Biochemist: The target is a MarR family DNA-binding transcriptional regulator from Streptosporangiaceae.

Target sequence: MLALQRSDAWLDLDLTLPQLRVLFAVRRRTGCTVSELAQTLGRRLAATSALANRLVRAGLLRRVSDQDDRRRIRLELSDKAEQMLTMVDQRSADRFAAILGRMSTQGRAALADALSELIELVSSDLLEDLAPGADPNRTEKGFP

Starting minibinder: MSPGERARDRLIRLLRGLAALLALLRMLERVDESKDGGNKAQRRQAALQAFSEAYKMIMAALFS

In silico complex, binder last:
């Protein structure tokens, strides 16, 4: 996985991994505050603010005022950052698709089988949390 | 939104991404097993193009 950090797709951006994480997080939640961004990233507010300020100075984020509270600053991607992240997504996806194409037929089948099992286990776990408590497969003791 | 609800939402998105990846791998398997060489390259290209969406969904779940 270190190859992804050193791939040609990343060399054109001159960004650190933490800076990229900020940009992706703001794209996902446009108009978030620095506090909301820090919560999303699991980072301290001061560290998040410093990263965001650096990205604003680089022209990759914009500060916009909140209409309801002019002291409240919200963050949005610049057009430049939107275009950069779209290109990063496409280049990264293309590279991984090429890697999948180079895998052996047996290797892809094994990966598919493993993923099928993982998906089934995660789905069962989620359904257990969402179950209404009724058990439609339960046989009443008086039935036989 | 509570932290538990945010974690569950991320897990659901990750599950959707993994399911899309599985569907892609199964499609590639069918293409690899096909004896019809005339459409094999086209079907393979379509399958690999669909991977881009699965990749984006997985990365969104991991970095949300």

Structural biologist: The structures and outcomes here are a model's predictions, plausible but never measured.

Biochemist: What does the binder mutation E29N do?

Structural biologist: Glu29, in helix 1, has no steady target contact. With asparagine, predicted affinity increases, making this the best design so far. Asn29 rests on the target's Thr105 and hydrogen-bonds to its backbone and to Arg108, so a short amide probably fits this polar spot. The binder's Ser52 also gains a hydrogen bond to target Gln90.

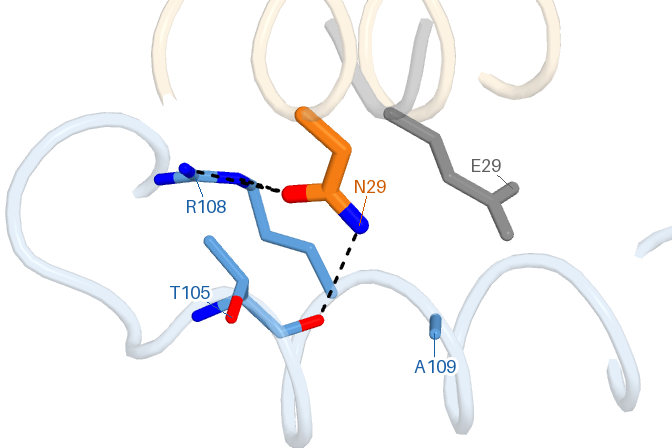
E29N, with the old side chain gray, the new one orange, and target Thr105, Arg108 and Ala109 blue. In every panel, a dashed line is a polar contact in that particular model; the text counts only contacts that most of the models share.

Biochemist: Keeping Asn29, what about L18K?

Structural biologist: Leu18, in helix 1, lies against the target's Ile119. The variant comes out far behind in the prediction, with no reliable bound arrangement. Burying a charge against a hydrophobic surface is the likely cost.

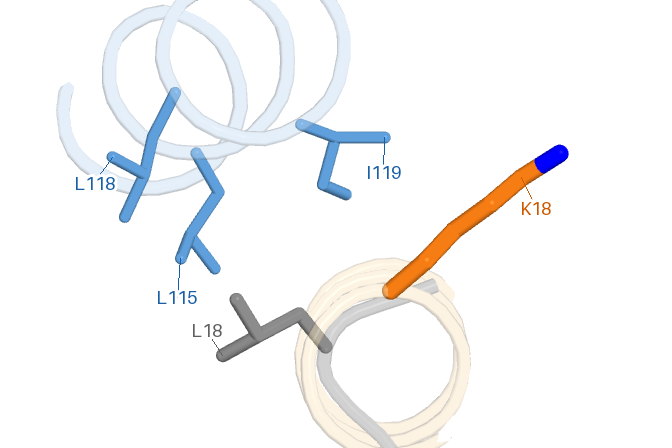
L18K overlaid on the earlier design's pose, with target Leu115, Leu118 and Ile119.

Biochemist: And L15V/L25I?

Structural biologist: In helix 1, Leu15 touches target Ile119 and Val122, while Leu25 touches target Leu100, Arg108, Leu111 and Ala112. Predicted affinity hardly changes, so both leucines stay. Val15 loses Ile119 and Ile25 loses Ala112, but the remaining hydrophobic contact seems sufficient.

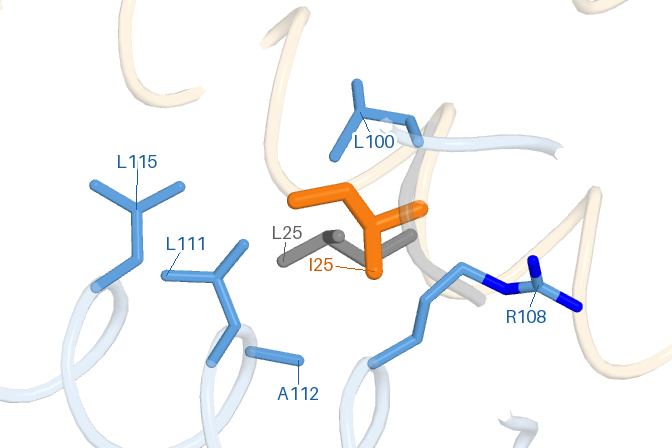
L25I among target Leu100, Arg108, Leu111, Ala112 and Leu115.

Biochemist: What happens with L28E/S64Y?

Structural biologist: Leu28 in helix 1 leans on target Arg108, and the binder's terminal Ser64 on target Arg28. Predicted affinity decreases sharply, and the binder cannot be placed with confidence. Lost nonpolar packing or a bulkier terminus could be responsible, but the two cannot be separated.

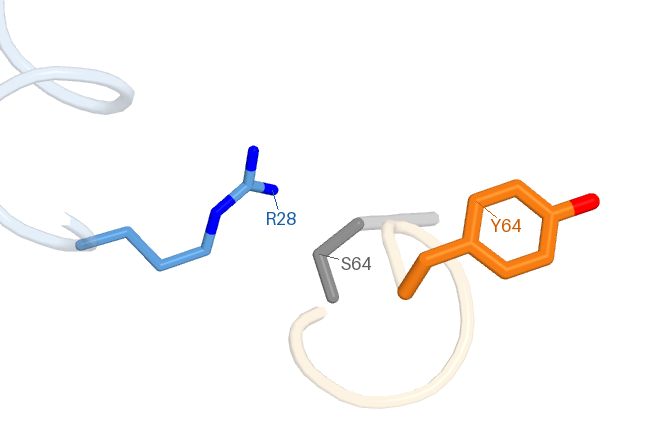
S64Y overlaid on the earlier design's pose, beside target Arg28.

Biochemist: How does F51I fare?

Structural biologist: Phe51, in helix 2, sits against the target's Phe96 and Ala97. Isoleucine comes out ahead in the prediction and is kept. It touches the same pair, while the binder's Leu21, Arg26 and Ser52 gain contacts with target Phe96, Asp113 and Ala93, respectively, and its Leu48 leaves Ala97. The smaller side chain may let the helices settle differently.

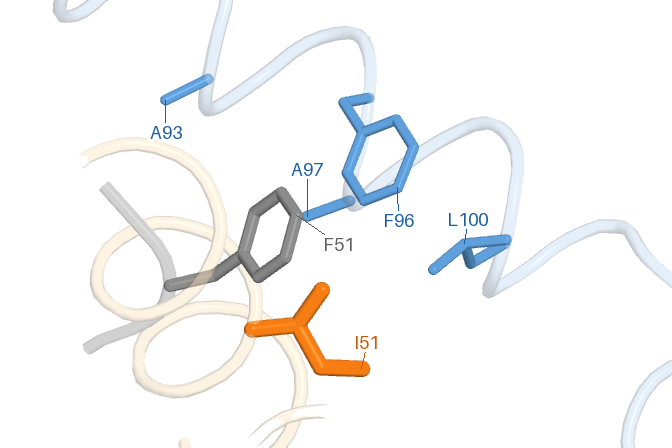
F51I with target Ala93, Phe96, Ala97 and Leu100.

Biochemist: On E29N/F51I, what does N29Y do?

Structural biologist: Asn29 hydrogen-bonds to the target's Thr105 backbone and Arg108. Predicted affinity decreases with tyrosine. The ring still touches Thr105, but both bonds disappear, as does the salt bridge from binder Arg26 to target Asp113. Hydrogen bonding appears to matter more here than bulk.

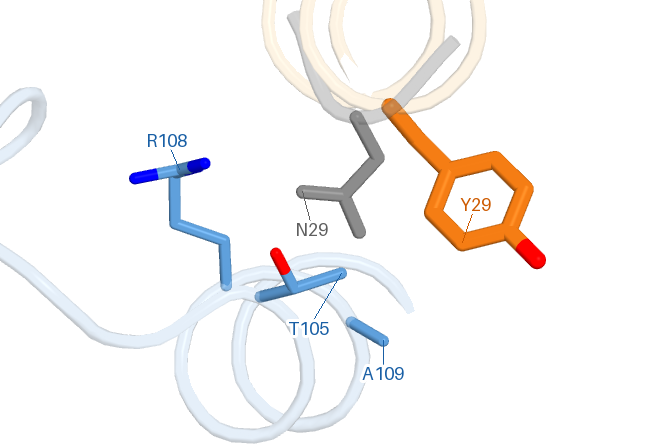
N29Y near target Thr105, Arg108 and Ala109.

Biochemist: What about Y55D?

Structural biologist: Tyr55, in helix 2, covers target Ser92, Ala93 and Phe96. The prediction puts this variant level with the best design so far. Asp55 still reaches Ala93 and Phe96, though binder Ile51 loses Phe96 and binder Phe63 loses its backbone hydrogen bond to target Arg28. The ring seems dispensable.

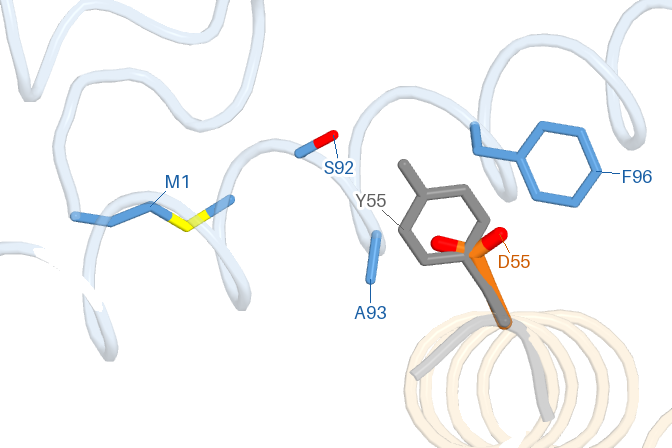
Y55D with target Met1, Ser92, Ala93 and Phe96.

Biochemist: And Y55F?

Structural biologist: This removes the hydroxyl from the tyrosine covering those three residues. Predicted affinity holds steady, so Tyr55 stays. Phe55 lets go of target Ser92, and binder Ser52 gains a hydrogen bond to the target's Asp94 backbone. The hydroxyl apparently adds little.

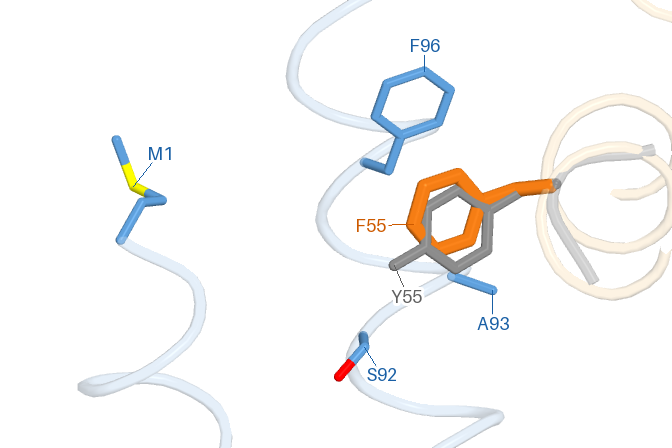
Y55F beside target Met1, Ser92, Ala93 and Phe96.

Biochemist: What does L11H do?

Structural biologist: Leu11, early in helix 1, meets target Val122 and Leu126. The variant comes out about even in the prediction and is not kept. His11 only grazes Leu126, suggesting that this packing contributes little.

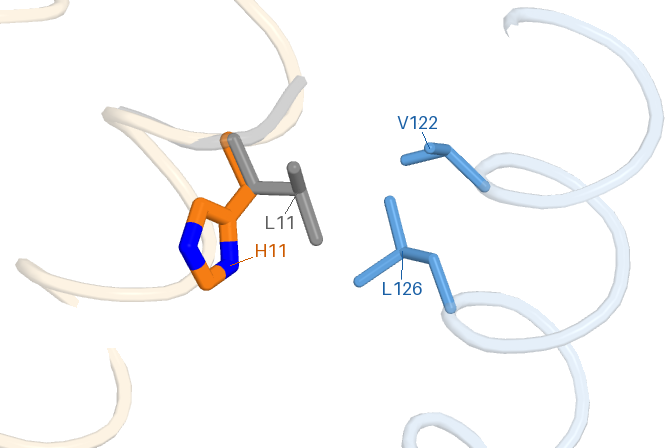
L11H with target Val122 and Leu126.

Biochemist: And R8I, a turn earlier?

Structural biologist: Arg8 rests against the target's Leu130. Predicted affinity is essentially unchanged, and arginine remains. Ile8 just brushes target Leu126 and Leu130, perhaps too lightly for its hydrophobicity to help. Binder Phe63 also loses its bond to target Arg28.

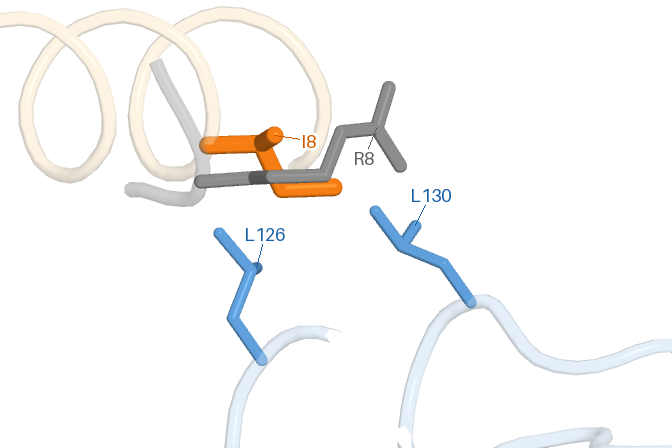
R8I near target Leu126 and Leu130.

Biochemist: How about L18K/E53L?

Structural biologist: Leu18 contacts target Ile119, while Glu53 in helix 2 scarcely reaches target Gln90. The pair falls far behind in the prediction, without a dependable binding geometry. L18K did the same alone, so the lysine is probably enough to explain it.

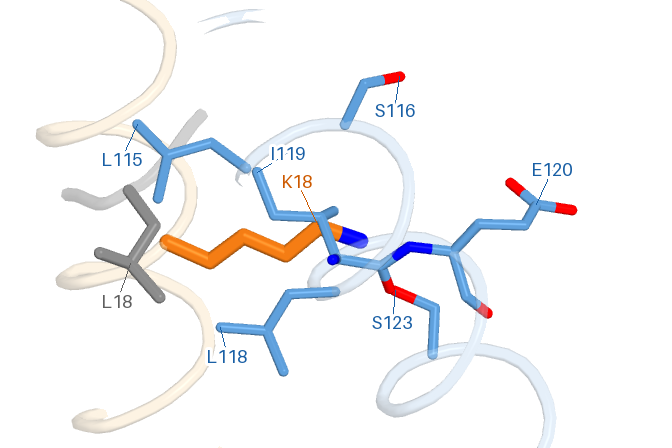
L18K overlaid on the earlier design's pose, with target residues including Leu115, Leu118 and Ile119.

Biochemist: What happens with S52F?

Structural biologist: Ser52, in helix 2, hydrogen-bonds to target Gln90 and Asp94 and touches Ala93. Predicted affinity decreases greatly. Phe52 lies against Gln90 and Ala93 without either bond, and the binder's Lys56 loses its Gln90 hydrogen bond and Ala93 contact. The ring likely crowds a tight polar site.

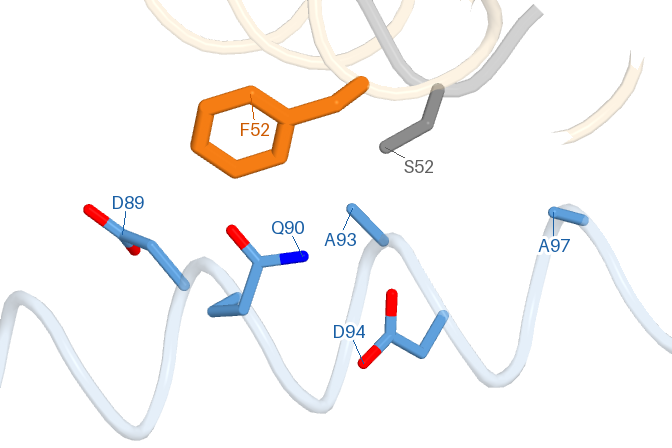
S52F among target Asp89, Gln90, Ala93, Asp94 and Ala97.

Biochemist: And R26S?

Structural biologist: Arg26, in helix 1, forms a salt bridge with target Asp113. The prediction is roughly a tie, so arginine stays. Ser26 has no lasting target contact, and binder Phe63 loses its bond to target Arg28. The bridge may earn little because water competes for both charges.

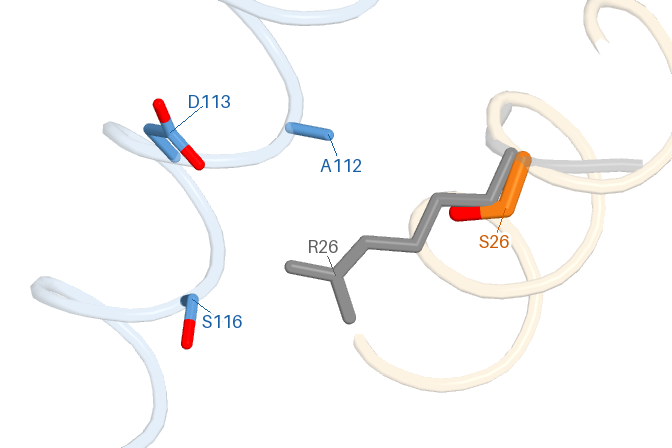
R26S with target Ala112, Asp113 and Ser116.

Biochemist: What does L28F do?

Structural biologist: Leu28 lies along the target's Arg108. Phenylalanine comes out behind in the prediction. It keeps Arg108 and adds target Gly101, while the binder's Arg44 stops packing there. The larger ring may displace that neighbour.

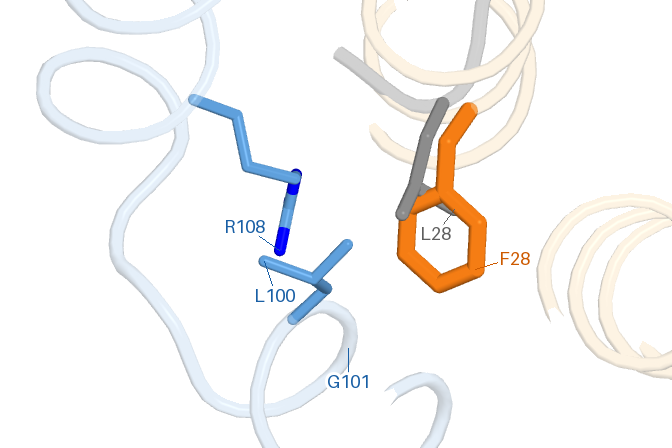
L28F beside target Leu100, Gly101 and Arg108.

Biochemist: How does L24A/F63N fare?

Structural biologist: Leu24 in helix 1 has no steady target contact, and Phe63 in helix 2 bonds through its backbone to target Arg28. Predicted affinity increases, giving a new best design so far. Ala24 likewise has no steady contact, and Asn63 only skims Arg28. Binder Glu33 and Ile51 gain target Thr105 and Leu100, respectively, while binder Leu21, Arg26 and Arg44 each lose a contact. These shifts don't clearly explain the gain, and neither mutation can be credited alone.

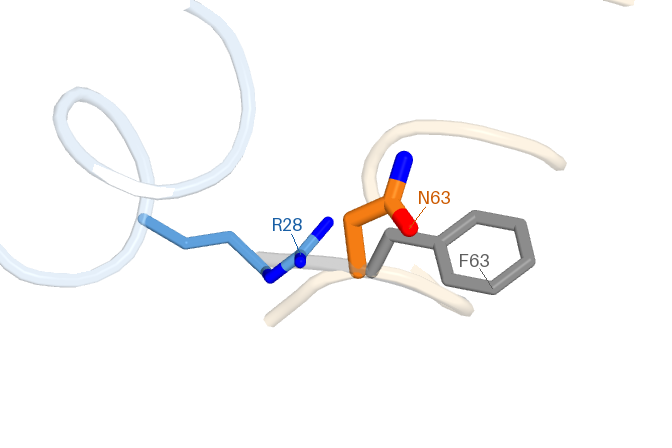
F63N beside target Arg28.

Biochemist: With that pair kept, what about R8V/L15I?

Structural biologist: Arg8 touches target Leu130, and Leu15 touches target Ile119 and Val122. Predicted affinity stays about the same, so neither mutation is kept. Val8 adds target Leu126, Ile15 loses Ile119, and binder Leu21 regains target Phe96. These hydrophobic gains and losses may cancel.

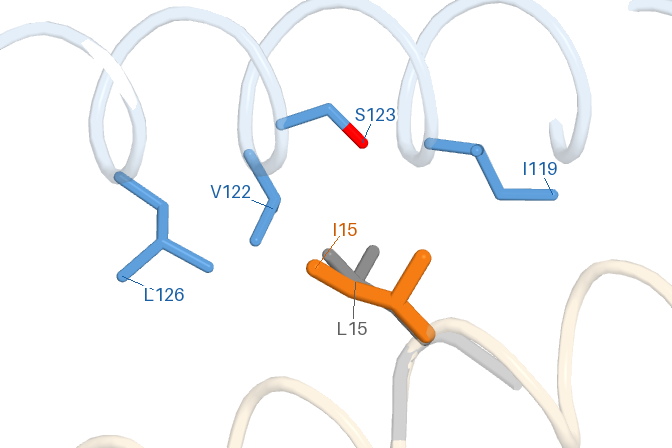
L15I with target Ile119, Val122, Ser123 and Leu126.

Biochemist: Which design is best overall?

Structural biologist: The one carrying L24A/E29N/F51I/F63N. It comes out far ahead of the start in the prediction, with a confidently modelled interface.

Its sequence: MSPGERARDRLIRLLRGLAALLAALRMLNRVDESKDGGNKAQRRQAALQAISEAYKMIMAALNS

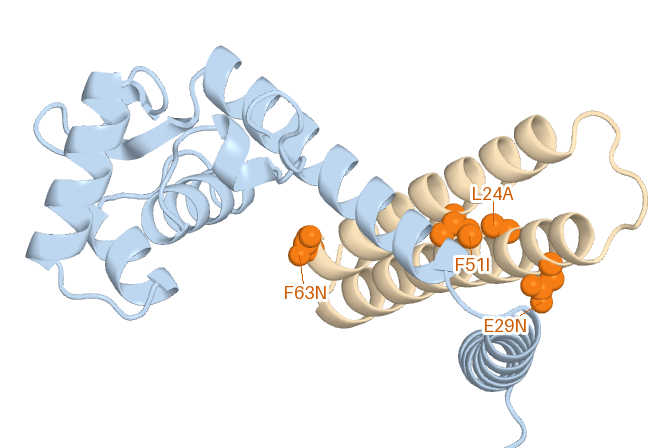
The final complex, with the target pale blue, the binder pale orange, and side chains differing from the start as orange spheres.

Biochemist: So what does this target want from a binder?

Structural biologist: The predictions favor a hydrophobic face on helix 1, with Leu18, Leu21, Leu22 and Leu25 against the target helix running through Ala112, Leu115 and Ile119. Around target Arg108, they favor the binder's Leu28 for packing and Asn29 for hydrogen bonds, alongside a salt bridge from Asp32. On helix 2, they favor isoleucine over phenylalanine at 51, facing target Phe96, Ala97 and Leu100, and a small polar Ser52 bonding to target Gln90 and Asp94, with binder Lys56 nearby.

Binder positions 8, 11, 15, 26 and 55 tolerate the mutations tried, and 25 accepts isoleucine. Ala24 and Asn63 are favored as a pair. The predictions argue against lysine at 18, aromatic rings at 28, 29 or 52, and the combination L28E/S64Y.